# Side-chain recognition between a minibinder and a CHRD domain-containing protein

The target was a CHRD domain-containing protein from Trinickia.

Target sequence: MQVIRKLSMAVLFSVMATGVAHAEQVVFKANLEPSTEVPPTTSKGSGKVDATLDTSTKLFKWKVSYEGLTGPATAAHFHGPAPVGQNAGPVIPVKVPEAPSGSVSGEQTLTDAQVSDLETAKWYFNVHTAKNKGGEIRGQLMPGH

Starting binder sequence: MTLEEQAAELRALKVEIQKTLANILLKLHKLGNTEETEAARRRAYRMYERAMQGAEEELAKVEKKIAAQ

Co-folded model of the target and the binder:
């Protein structure tokens, strides 16, 4: 009885301590808007990215949604490093539904350089269409609580 | 100033608010993780959220007026 309770408490404490010590999460959000593309678009589309980074494992998880595009999405990516208003190459391709609206989730373990770029707000996400091959809607990943 | 010009200025303001937070985060990153820099990141994010919310609310009002033309 006492040994089982002590093991249960030790397991709970170890999980809590491990979770606190190793499962620190930083939340990132982006609002995907036509006006933040470079160059800006006249689209009526919008979208969002909700993401988390586990700073101990470097596991980056995202959920992307979009709607109201001028046509089917043809590609979507995380891009960086670039500040707001500048373009950069793709860093993570994200397969999205080939439709004017859709959603997808995914995850990837990041390198140290990618974590630094993300935590300093140098990543953005965008969605491409045939009408807007360089990107139709875009948003910077901004960290938060 | 036209409604379209007001909307353009508000979109530019949102960009400047994002750039301001990004510059602060870069400076704090170089200082490392301390109790003081963690508190400064939290303050910067709260200020960013309030400023962005204000700009977005004003932009929504202007866009509603444009749509009603």

All structures and binding changes were predicted by a computational model, not measured.

## 1. Y45→N

The Y45→N variant showed poorer predicted binding. In the parent sequence, Y45 on the binder's second helix lay against target P143 and G144. Asparagine gave no reliable pose, perhaps because a small polar amide could not replace the ring's nonpolar surface.

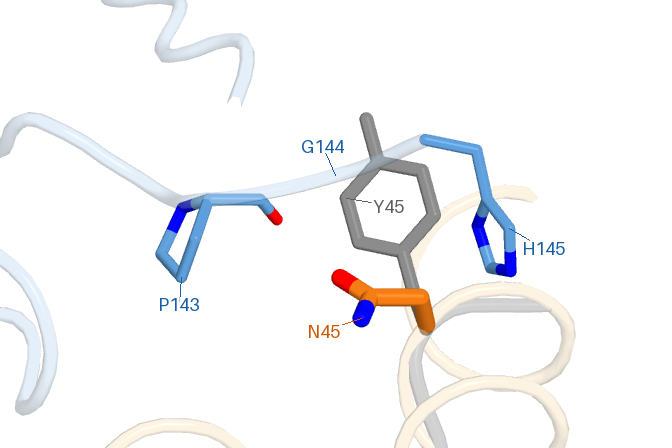
Y45→N overlaid on the parent pose near target P143, G144 and H145, with the old side chain gray, the new one orange and target residues blue. Only one of the repeated predictions is pictured each time, with dashes for its possible hydrogen bonds; the text goes by what most predictions agree on, which may be fewer bonds.

## 2. Y45→E

According to the structural model, Y45→E decreased binding to the target. The candidate could not be placed with confidence. Target P143 and G144 offered no charge to complement a carboxylate, which probably made glutamate costly to bury there.

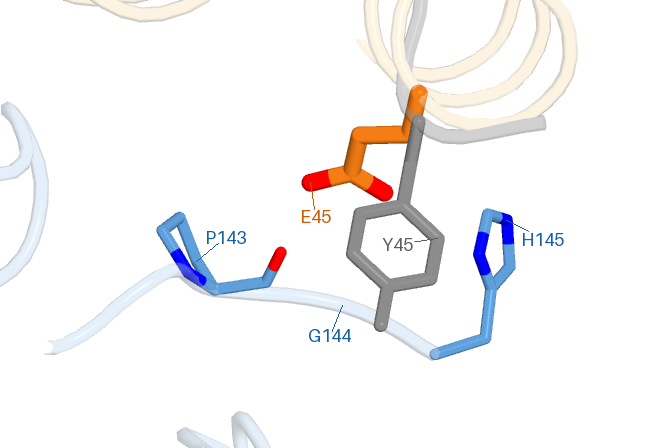
Y45→E overlaid on the parent pose, beside target P143, G144 and H145.

## 3. Y45→H

The Y45→H form of the binder was predicted to grip the target less tightly. Its pose was uncertain even though histidine kept an aromatic ring, suggesting that nonpolar character mattered more than ring shape beside target P143.

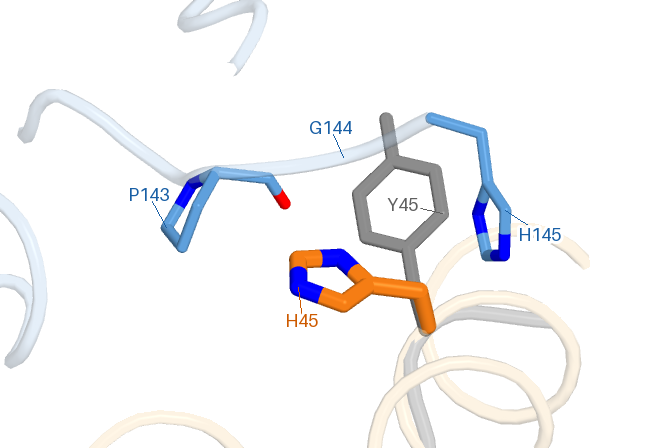
Y45→H superimposed on the parent pose, with target P143, G144 and H145.

## 4. R11→L

The R11→L variant showed weaker computed binding. R11, on the binder's first helix, had only grazed target S35, yet leucine left no dependable pose. So slight a contact did not explain the loss.

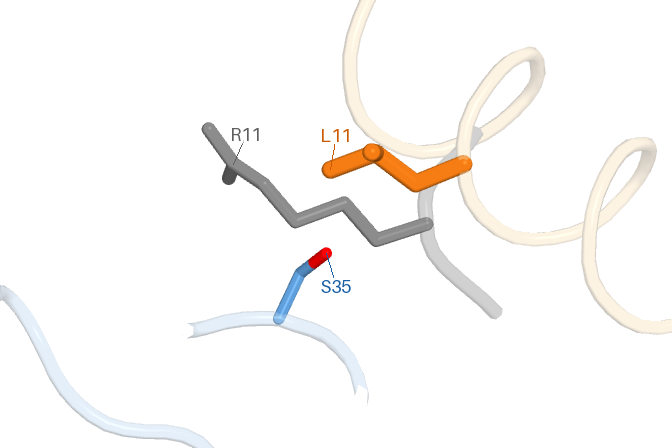
R11→L beside target S35.

## 5. L25→K

In the model, L25→K greatly decreased binding. L25, on the first helix, had rested against the ring of target P143, and with lysine no convincing pose emerged. The likely cost was forcing a charged amine into a hydrophobic contact.

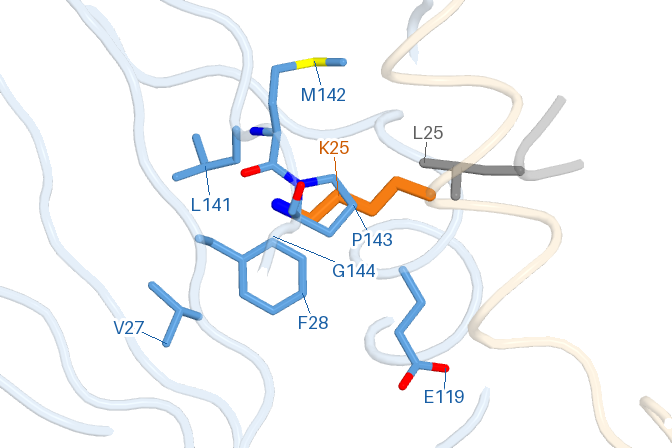
L25→K overlaid on the parent pose, among target V27, F28, E119, L141, M142, P143 and G144.

## 6. Y48→F

The Y48→F form was expected to hold the target less tightly. Y48, on the second helix, had pressed against target M142, and removing its hydroxyl left the binder's placement uncertain. The hydroxyl apparently mattered, although the contacts did not show why.

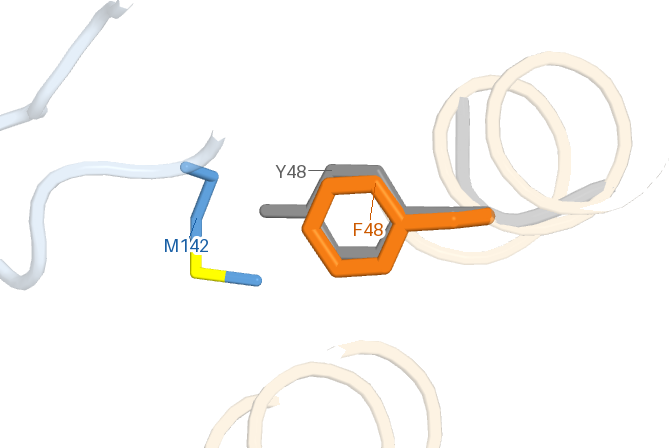
Y48→F superimposed on the parent pose, next to target M142.

## 7. R11→A

The R11→A variant showed poorer modelled binding. No trustworthy pose remained once the arginine near target S35 was shortened. Since leucine had also fared worse, arginine's charge or polar reach may have contributed more than its faint contact implied.

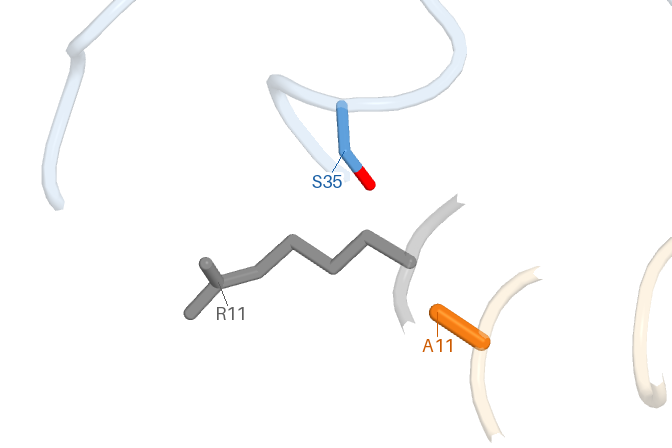
R11→A near target S35.

## 8. K14→D

According to the model, K14→D reduced binding. K14, on the first helix, had formed a salt bridge with target E33. Aspartate gave no reliable pose, plausibly because it replaced that attraction with repulsion between two acids.

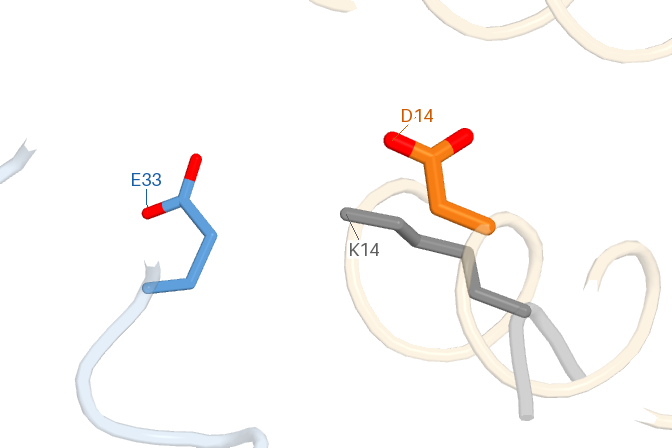
K14→D with target E33.

## 9. L21→E

The L21→E form had a looser predicted grip on the target. L21, on the first helix, had nestled against target M142, whereas the candidate had no well-defined pose. Methionine's nonpolar side chain was probably a poor partner for a carboxylate.

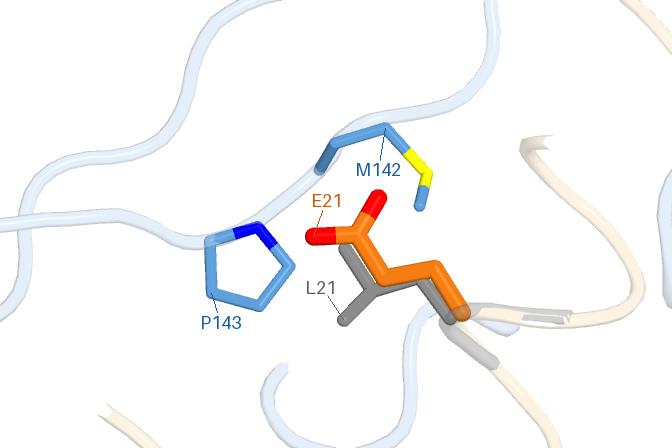
L21→E overlaid on the parent pose, beside target M142 and P143.

## 10. E49→H

The E49→H variant showed better predicted binding. E49, on the second helix, had made no consistent contact, while histidine lightly touched target H145. That touch or the removal of a negative charge may have helped, but the contacts did not settle the cause. This candidate became the parent sequence.

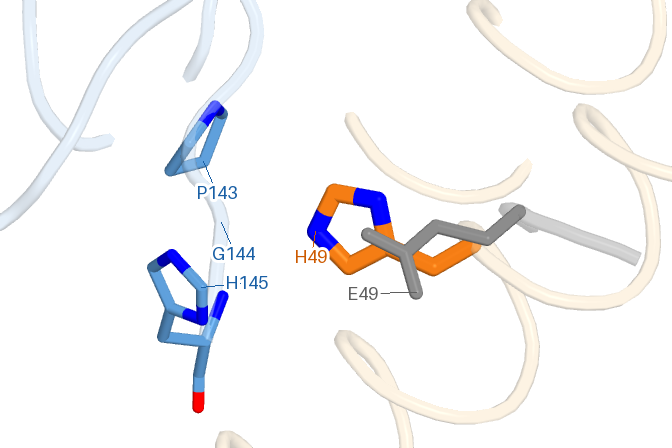
E49→H near target P143, G144 and H145.

## 11. L21→Q

The model indicated that L21→Q sharply decreased binding relative to the new parent sequence. Leucine's contact with target M142 gave way to an uncertain pose. Because glutamine is neutral, charge alone could not account for the losses at this position, and missing hydrophobic contact was the likelier common cause.

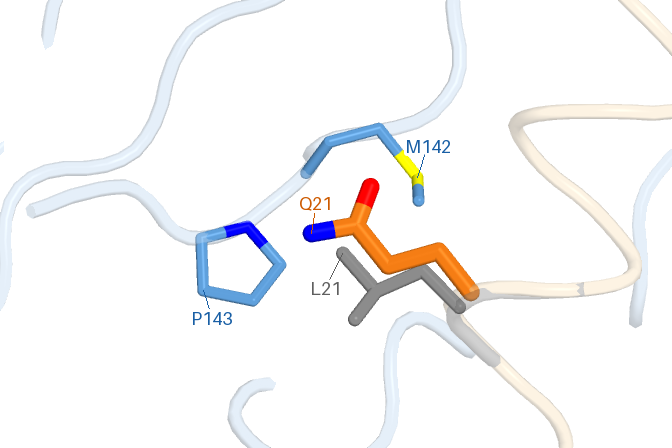
L21→Q superimposed on the parent pose, with target M142 and P143.

## 12. K19→I

The K19→I form was computed to grip less tightly. At this first-helix position, lysine and isoleucine each only brushed target V84. The pose shifted, however, bringing binder T20, E38 and A39 against target L12, H22 and G19, respectively. The added contacts apparently belonged to a less favorable arrangement, and K19 was kept.

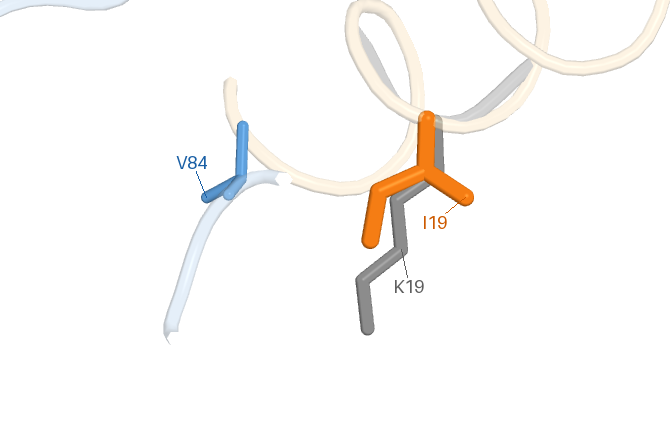
K19→I near target V84, with the parent binder overlaid on the new pose.

## 13. L26→E

The L26→E variant showed much better predicted binding. L26, on the first helix, had scarcely reached target T120, whereas glutamate formed a salt bridge with K122 in a target loop. The gain probably came from exchanging an underused hydrophobic side chain for a complementary charge. E26 joined H49 in the parent sequence.

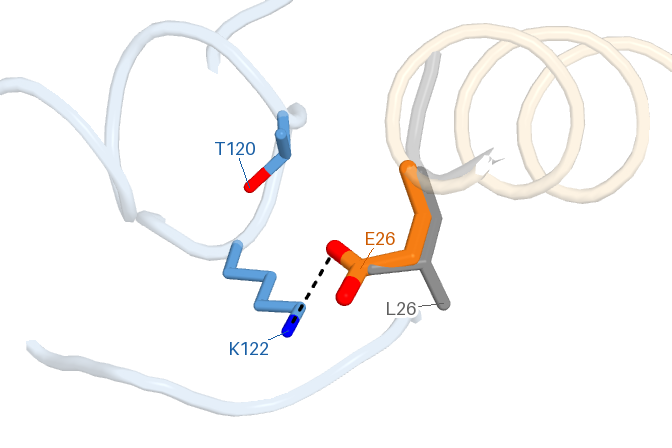
L26→E with target T120 and K122.

## 14. E56→K

According to the structural model, E56→K left binding essentially unaffected. The pose moved, but both side chains at this second-helix position merely skimmed target N31. Such a peripheral site seemed to tolerate either charge, and the parent sequence kept E56.

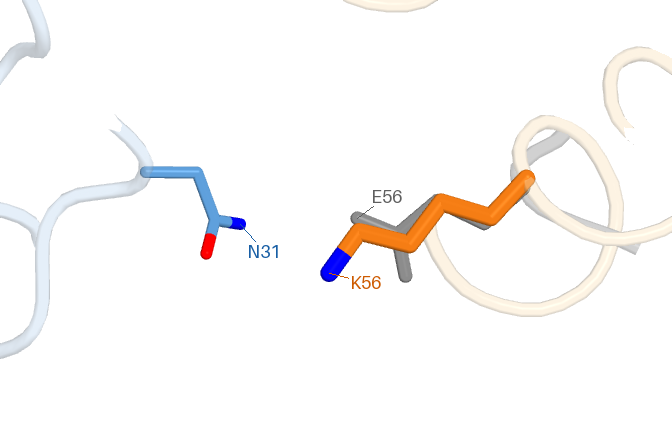
E56→K beside target N31.

## 15. Y45→V

The Y45→V form was predicted to grip the target far more tightly. Valine kept tyrosine's contact with target P143 but gave up G144. Binder L21 now also lay against P143, and binder H49 made a hydrogen bond to that proline's backbone.

A compact nonpolar side chain may have let its neighbors settle closer while preserving the hydrophobic contact that asparagine, glutamate and histidine served poorly. Those three were tested without H49 and E26, however, so the comparison was imperfect. V45 was carried forward.

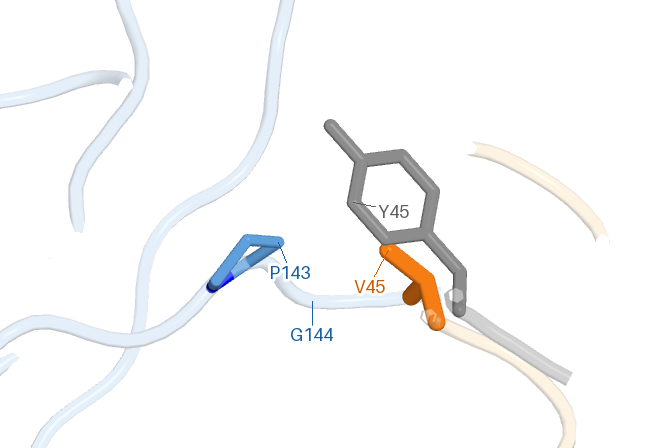
Y45→V next to target P143 and G144.

## 16. V15→I

The V15→I variant showed roughly unchanged computed binding. V15, on the first helix, had sat against target V84, while isoleucine made only glancing contact with V84 and T36 of the target. The extra carbon appeared to add nothing, and V15 stayed.

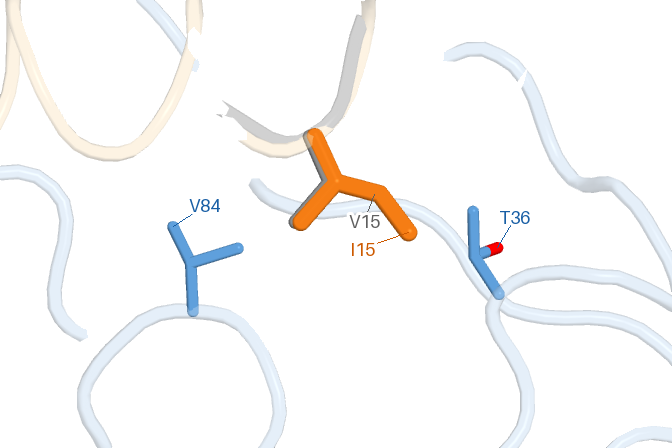
V15→I with target T36 and V84.

## 17. L21→A

In the model, L21→A decreased binding. Leucine had covered target M142 and P143, but alanine hardly reached M142. Binder Q18 gained contact with target V84 as binder K19 lost it, and binder E56 came near the like-charged target E33. Position 21 therefore seemed to need bulk as well as nonpolar character, and leucine was retained.

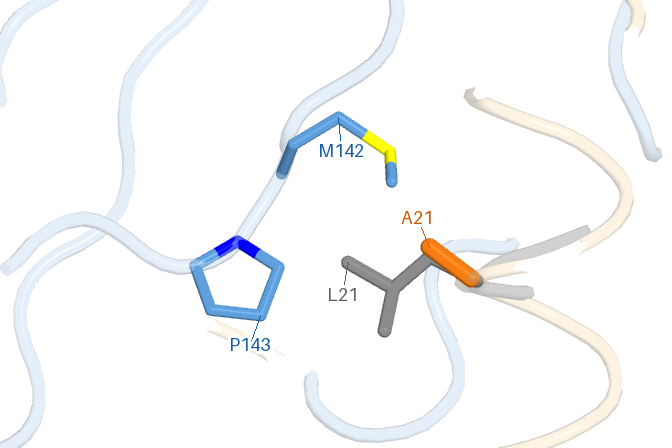
L21→A beside target M142 and P143.

## The best design and what the predictions favored

The best design was candidate 15, which combined the mutations L26→E, Y45→V and E49→H. Its predicted binding was far better than that of the starting sequence, and its interface was modelled with confidence.

Final binder sequence: MTLEEQAAELRALKVEIQKTLANILEKLHKLGNTEETEAARRRAVRMYHRAMQGAEEELAKVEKKIAAQ

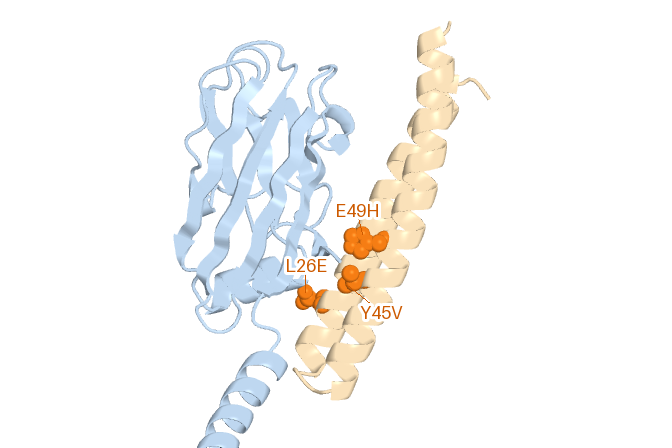
The whole final complex, with the target pale blue, the binder pale orange and the side chains of L26→E, Y45→V and E49→H as orange spheres.

The predictions favored a nonpolar center built around the target strand bearing M142 and P143. On the binder, this meant leucines at 21 and 25, a compact valine at 45, and tyrosine rather than phenylalanine at 48. Alongside them, H49 hydrogen-bonded to the backbone of target P143 and lay against G144 and H145.

Around that center, the predictions favored complementary charges: binder K14 opposite target E33, and binder E26 opposite target K122. Binder V15 and K19 covered target V84, with isoleucine tolerated only at 15. Binder Q18 met target M142, and binder H29 rested on target S116 and T120 with a hydrogen bond to the serine, although neither position was varied.

The changes to avoid, according to the predictions, were polar or charged replacements at binder positions 21, 25 and 45, shrinking L21, reversing the charge of K14, and exchanging R11 for a nonpolar residue.